# Reading a minibinder's interface with Hypoxic response protein 1

The starting design is a 67-residue minibinder that lays two helices against a mostly helical patch of its target, Hypoxic response protein 1 from Nitrosocosmicus.

Target sequence: MSIDSIGITNLMNKNIIVAEQNVNLIGVSRIMSNNNIGCVVIVDNLNTRKPIGIITERDVIRTIGMLQPHQMVVPVREHMSHPLITLSSKATIADAMKLMYERKIRRVIILENDKLAGILTDKDIFRYLVENKDLLSTVIASNLPIPENQLKQDISHFWFINTFIE

Starting design: SEQRREMRKLARYLMKLVLRFLGVKRDGELTEKRRRFIDAVKKTLQELFGLSEEEADEIFREAKREL

Computed backbone of the complex, before any changes:
Amino acid sequence: MSIDSIGITNLMNKNIIVAEQNVNLIGVSRIMSNNNIGCVVIVDNLNTRKPIGIITERDVIRTIGMLQPHQMVVPVREHMSHPLITLSSKATIADAMKLMYERKIRRVIILENDKLAGILTDKDIFRYLVENKDLLSTVIASNLPIPENQLKQDISHFWFINTFIE
Amino acid sequence: SEQRREMRKLARYLMKLVLRFLGVKRDGELTEKRRRFIDAVKKTLQELFGLSEEEADEIFREAKREL
Repeated sequence: MSIDSIGITNLMNKNIIVAEQNVNLIGVSRIMSNNNIGCVVIVDNLNTRKPIGIITERDVIRTIGMLQPHQMVVPVREHMSHPLITLSSKATIADAMKLMYERKIRRVIILENDKLAGILTDKDIFRYLVENKDLLSTVIASNLPIPENQLKQDISHFWFINTFIE
Repeated sequence: SEQRREMRKLARYLMKLVLRFLGVKRDGELTEKRRRFIDAVKKTLQELFGLSEEEADEIFREAKREL
């Protein structure tokens, strides 16, 4: 079994909590608190649910840290991460890991036929790899096609550490 | 009231996020730098949610206990 053949839909979270782009950070924080989640997908509107961004607990903390209360009541589209980085539901774990590495992101929005289908996080992938440590070794070896050398190992370890440590 | 109880819960959630970001421990003492920042956050929460100083202090203590 190879990470190049394992589909991300087997791992992704399909229960996605969304907010529309005109909600403010107070409203998003209430959604996070009430649903015990650390990430809210921002959609253009609640009817079409086209994803346009993400707000995380880190975004909320950063805004509070500005110590300017008015920043908490502007629309979330002014605070959200953009452009949105997505993957097709047909993607594999390897595709997701590459994308997370190249873009230095910890979450990817999954689309099926341009519709919001799920969220996959680095923690979801890590949990799967811990349950199958032979895959973890293969990931390190195969993501750097350069023959065995220190640069290949350093890049793989750096990515893994930055992706999977808090 | 119900609305005030909900606002207080949200304020506590936000304080807990700040404390986790700062690396504050449930039983740990605050450094001077952390204390000054937390005091400023308390004032921000007072303004956002209409809380008294006493309510903001209690929210801080509650959030710290939940760490």

On the binder's first helix, L10, Y13, L14, L17 and F21 cover a surface that includes target S29, S33, I61 and I64, while Y13 and R20 make polar contacts with target E57. On the second, F37, A40, V41, T44, E47 and L48 follow the target from I64 to M72. Below, residues belong to the binder unless marked as the target's. All structures and binding effects here come from computation, not experiment.

## Trial 1: R20A

R20 forms a salt bridge with target E57. Would R20A cost the binder some grip?

Result: Yes, its predicted grip loosens. No reliable pose emerges, plausibly because alanine cannot supply a charge pair that the starting interface uses.

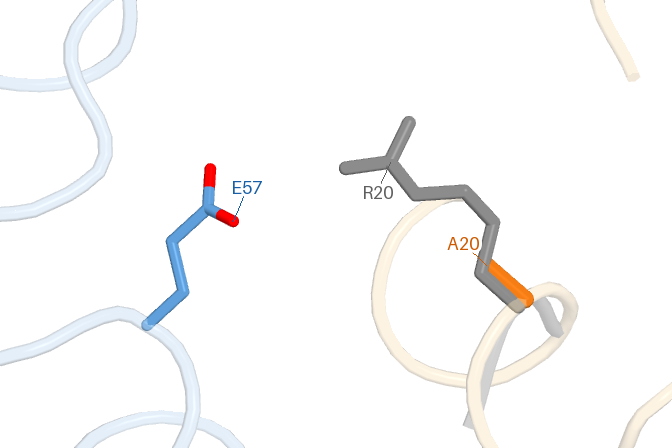
R20A near target E57, overlaid on the earlier pose, with the old side chain gray, the new orange and target residues blue. Each close-up shows one of several predicted models, with close polar atoms joined by dashes; the text goes by what most predictions agree on, which may be fewer bonds.

## Trial 2: F21Q, V41Q, E47R, L48V

F21 touches target I61, V41 meets target I64, and E47 and L48 share target P69. How do these four changes rate for binding?

Result: Harmful, the prediction says. The binder's placement becomes uncertain. Polar glutamines may suit the target's isoleucines poorly, though no change is isolated.

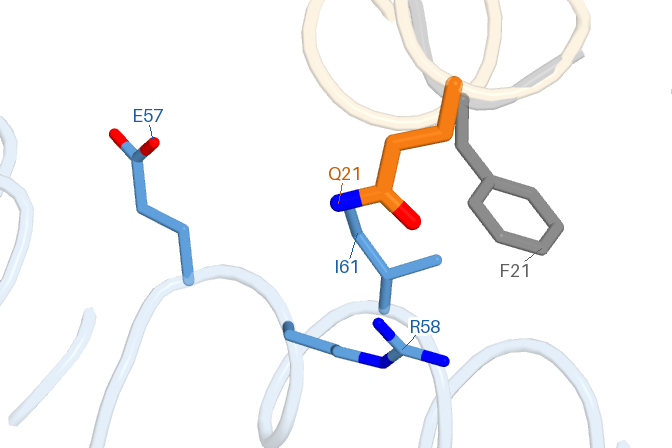
F21Q on the earlier pose, near target E57, R58 and I61.

## Trial 3: Y13R, A40F

Y13 lies on target M32 and S33 and hydrogen-bonds to target E57; A40 touches target L67. Is this variant a stronger or weaker candidate?

Result: Weaker, as modelled, with no settled pose. Arginine may miss the ring's packing, or phenylalanine may crowd alanine's spot.

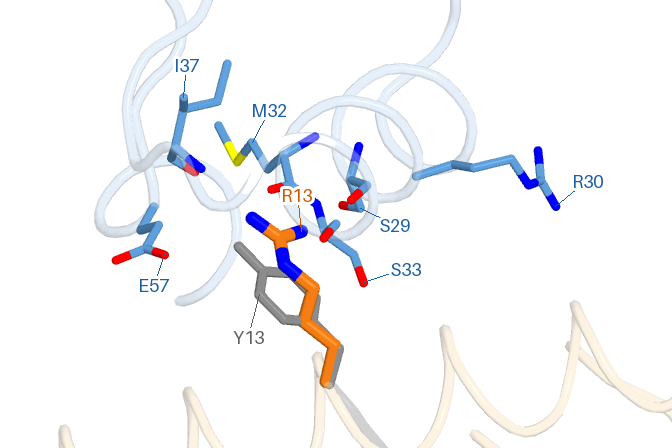
Y13R on the earlier pose, near target M32, S33 and E57.

## Trial 4: F21Y

F21 rests against target I61. Would F21Y, which adds a hydroxyl, loosen the grip?

Result: No, the predicted grip tightens greatly, and this becomes the working design. Y21 still meets target I61, and F49 now reaches target I26. The hydroxyl has no evident partner, so the contacts leave the size of the gain unexplained.

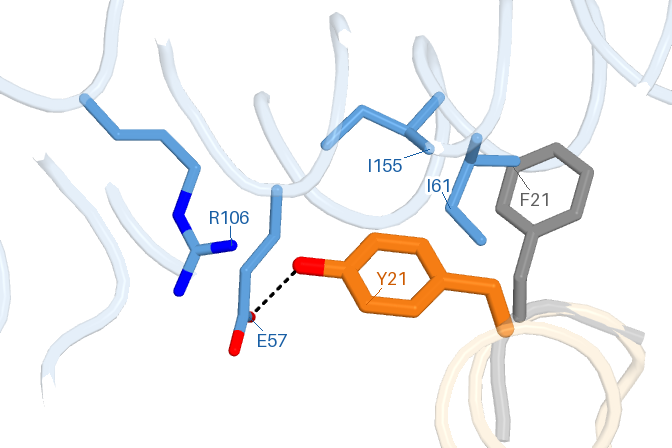
F21Y near target E57 and I61, with the old binder overlaid on the new pose.

## Trial 5: L14I

L14 sits against target I64. How does L14I rate as a change?

Result: Very harmful to predicted binding. No dependable pose remains. Isoleucine branches closer to the backbone, which may fit poorly among the present neighbours.

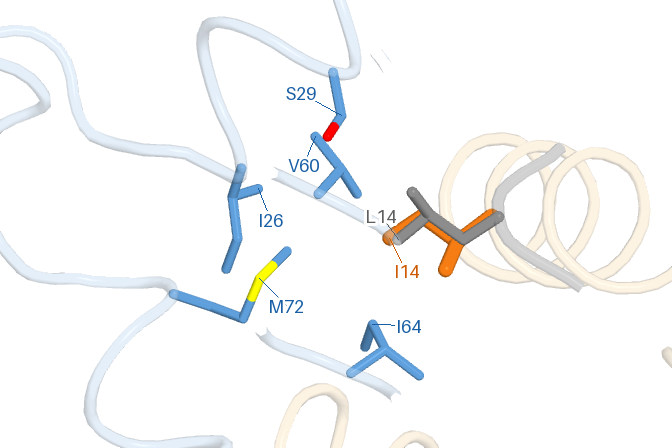
L14I amid target I26, S29, V60 and I64.

## Trial 6: L17T, E47R

L17 covers target E57, V60 and I61, and E47 touches target P69. Do L17T and E47R make a stronger or weaker candidate?

Result: Far weaker, by prediction, and without a clear placement. Small, polar threonine may cover the hydrophobic patch badly, although E47R could contribute.

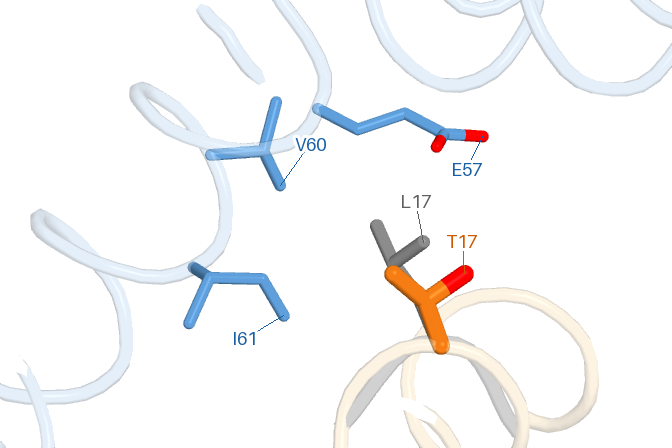
L17T on the earlier pose, near target E57, V60 and I61.

## Trial 7: K33D

K33 has no lasting contact with the target. Would reversing its charge with K33D lose grip?

Result: Yes, the computed grip loosens sharply, and the pose becomes uncertain. Direct contacts do not explain this; aspartate's poor fit in helices is one possibility.

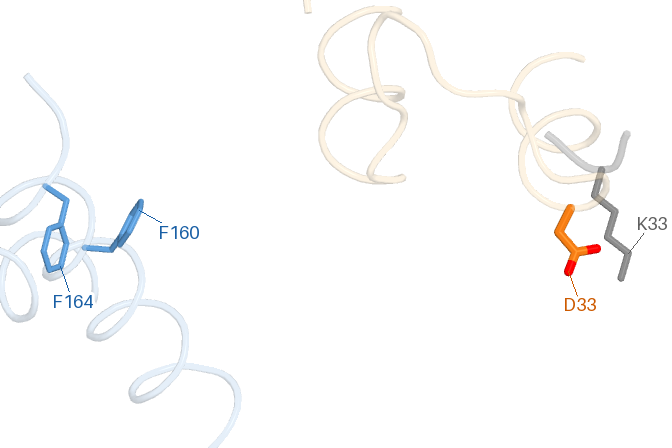
K33D with target F160 and F164.

## Trial 8: K33W, E47V

K33 lacks a steady partner, while E47 leans on target P69. How do K33W and E47V rate together?

Result: Very harmful, as computed. No convincing pose appears. Replacing two charged residues with hydrophobic ones may unsettle the second helix.

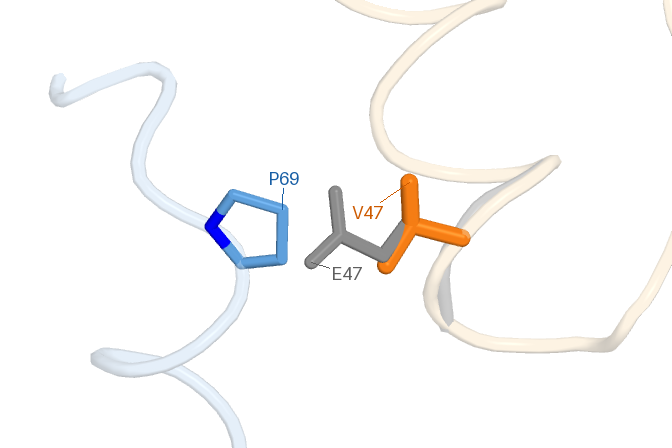
E47V on the earlier pose, beside target P69.

## Trial 9: Y13S, K33L, R34L, F37W

Y13 now touches target S29 and S33, F37 meets target G65 and L67, and K33 and R34 hold nothing steadily. Stronger or weaker with all four changes?

Result: Much weaker, the modelling suggests, with the placement unresolved. Losing one ring and enlarging another could disturb packing on both helices.

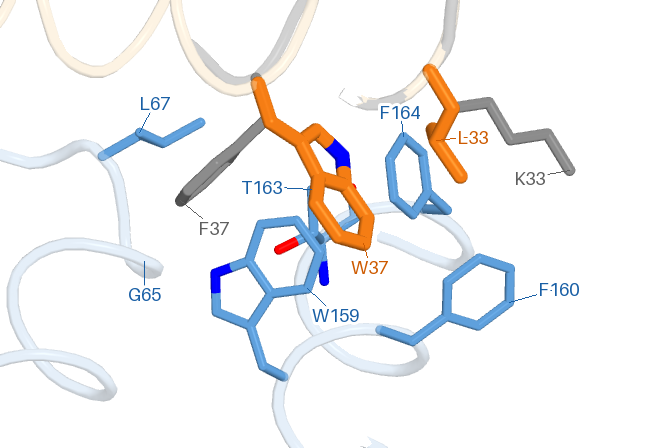
F37W and K33L on the earlier pose, near target G65, L67 and F160.

## Trial 10: L10Q, L17F, L22F, E47K

L10 touches target S29 and R30, L17 target E57, V60 and I61, and E47 target P69; L22 has no regular partner. Would these changes loosen the grip?

Result: No, the predicted grip stays about the same, and the working design is kept. The pose shifts: F17 adds target S29 and M32, and F22 reaches target I61, but Q10 only grazes target R30 and F49 leaves target I26. Gains and losses may cancel.

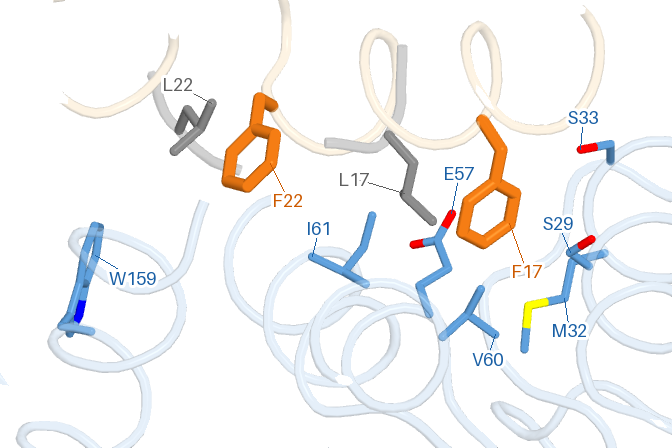
L17F and L22F near target S29, M32, V60 and I61.

## Trial 11: L14I, T44N

L14 contacts target I64, and T44 contacts target P69. How does pairing L14I with T44N rate?

Result: Beneficial, by prediction, and both changes join the working design. I14 touches target S29 and I64. N44 keeps target P69, rests on target I64 and hydrogen-bonds to that residue's backbone. F37 trades target L67 for target I61 and M66.

Since L14I alone fares badly, T44N makes the difference in this setting. Its amide probably anchors an arrangement that accommodates isoleucine.

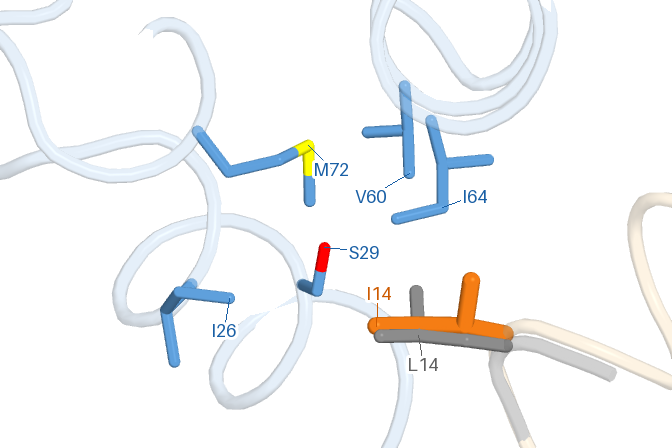
L14I amid target S29, V60, I64 and M72.

## Trial 12: F37W

F37 spans target I61, G65 and M66. Is F37W a stronger or weaker candidate?

Result: Far weaker, as modelled. W37 retains only target G65, suggesting that the larger ring cannot settle into the same space.

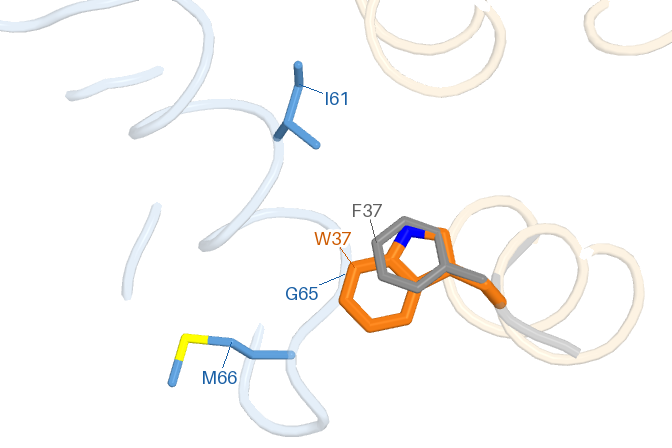
F37W beside target I61, G65 and M66.

## Trial 13: V18I, N44R, L48K, F49R

V18 touches target I61, N44 bonds to target I64, L48 covers target P69 and M72, and F49 meets target I26. Would this variant lose grip?

Result: Yes, a great deal in the prediction, with no trustworthy pose. Three new positive charges face largely hydrophobic surface and the asparagine amide is gone, either of which could be responsible.

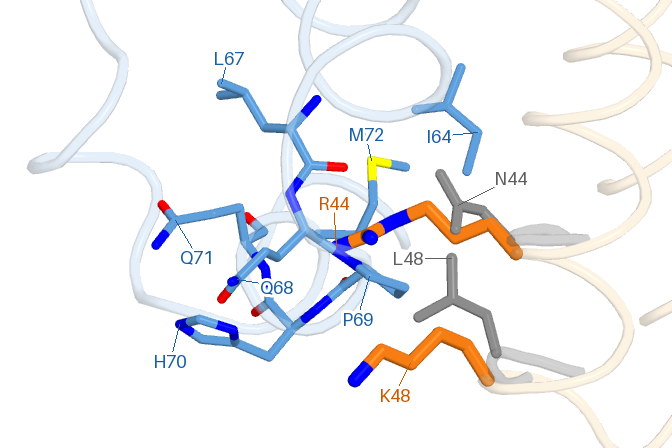
N44R and L48K on the earlier pose, near target I64, P69 and M72.

## Trial 14: F37N

F37's ring lies across target I61, G65 and M66. How does F37N rate?

Result: Very harmful to expected binding. N37 makes no sustained contact, probably being too short and polar to cover this patch.

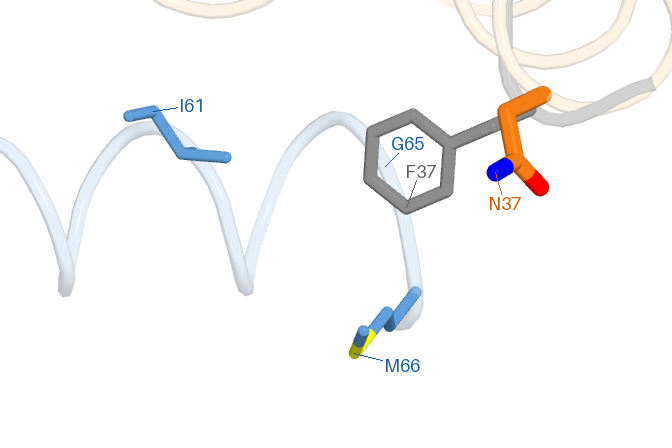
F37N beside target I61, G65 and M66.

## Trial 15: Y21L, A40V

Y21 rests on target I61, while A40 only brushes target I64 and G65. Stronger or weaker with Y21L and A40V?

Result: Much weaker, by computation, and no definite pose forms. Leucine may fit awkwardly, or branched valine may strain the second helix; the effects cannot be separated.

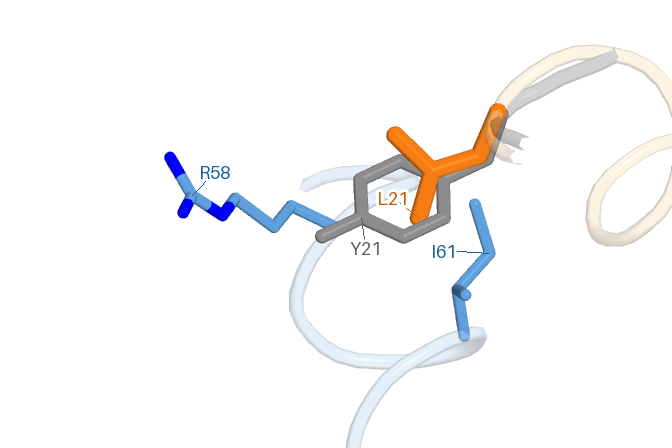
Y21L on the earlier pose, near target R58 and I61.

## Trial 16: L17I, R20K, Y21G, A40R

L17 touches target E57 and I61, Y21 meets target I61, A40 skims target I64 and G65, and R20 by now has no steady partner. Would these four changes loosen the grip?

Result: No, the predicted grip tightens, and all four enter the working design. R40 hydrogen-bonds to the backbone of target G65, and I17 meets target E57 and V60. K20 stays unengaged, and G21 hardly reaches the target. The new bond may offset the lost ring, but no single change can claim the gain.

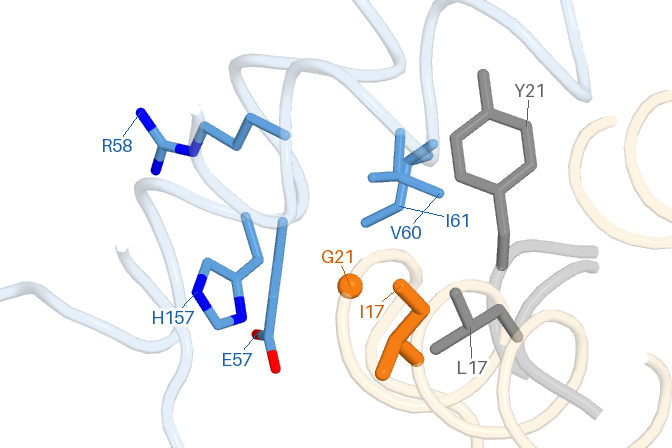
L17I and Y21G near target E57, V60 and I61.

## Trial 17: F37L

F37 still covers target I61, G65 and M66. How does F37L rate?

Result: Very harmful, the prediction indicates. L37 keeps only target G65. Hydrophobicity alone seems insufficient without phenylalanine's flat shape and reach.

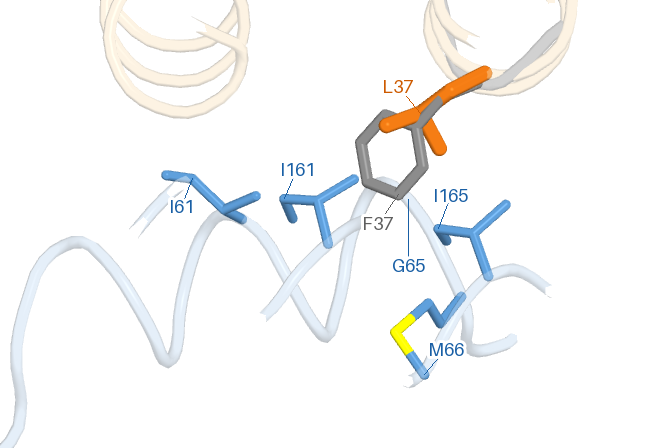
F37L beside target I61, G65 and M66.

## Trial 18: K20H, L22E, G23M, K33N

K20, L22 and loop residue G23 have no consistent target contacts, and K33 just grazes target N162 and E166. Is the variant stronger or weaker?

Result: Far weaker, as computed. None of the new residues engages the target. F49 loses target I26, although Y13 gains a hydrogen bond to target E57 and I17 reaches target I61. These contacts explain little; replacing the loop glycine might alter how the helices sit.

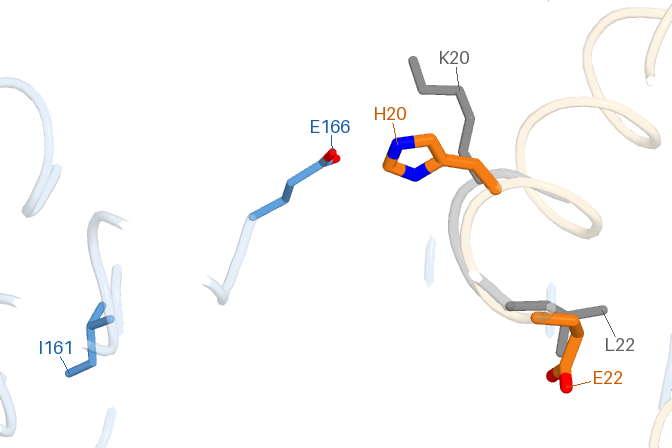
L22E and K20H with target I161 and E166.

## What this target wants

The best design comes from trial 16 and is predicted to bind far better than the start. It carries L14I, L17I, R20K, F21G (by way of tyrosine), A40R and T44N.

Final design: SEQRREMRKLARYIMKIVLKGLGVKRDGELTEKRRRFIDRVKKNLQELFGLSEEEADEIFREAKREL

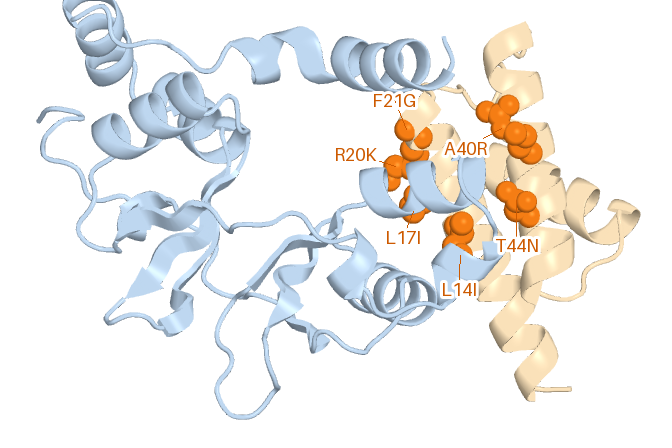
The final complex, with the target pale blue, the binder pale orange and side chains that differ from the start as orange spheres.

The predictions favor hydrophobic cover over target V60, I61 and I64, supplied by I14, I17, V18, V41 and L45. Around this core, L10 and Y13 lie along the target from S29 to S33, while L48 and F49 meet target M72 and I26. The clearest preference is phenylalanine at 37, where tryptophan, asparagine and leucine each do much worse.

They also favor polar side chains that reach the target's backbone: asparagine at 44, at least alongside I14, and possibly arginine at 40. Position 21 depends on context, with tyrosine helping early and glycine tolerated later.

The modelled results argue against aspartate at 33 and, less directly, against polar or charged replacements at 17, 41, 48 and 49. Even positions with little target contact deserve care, because changing them can sharply weaken predicted binding.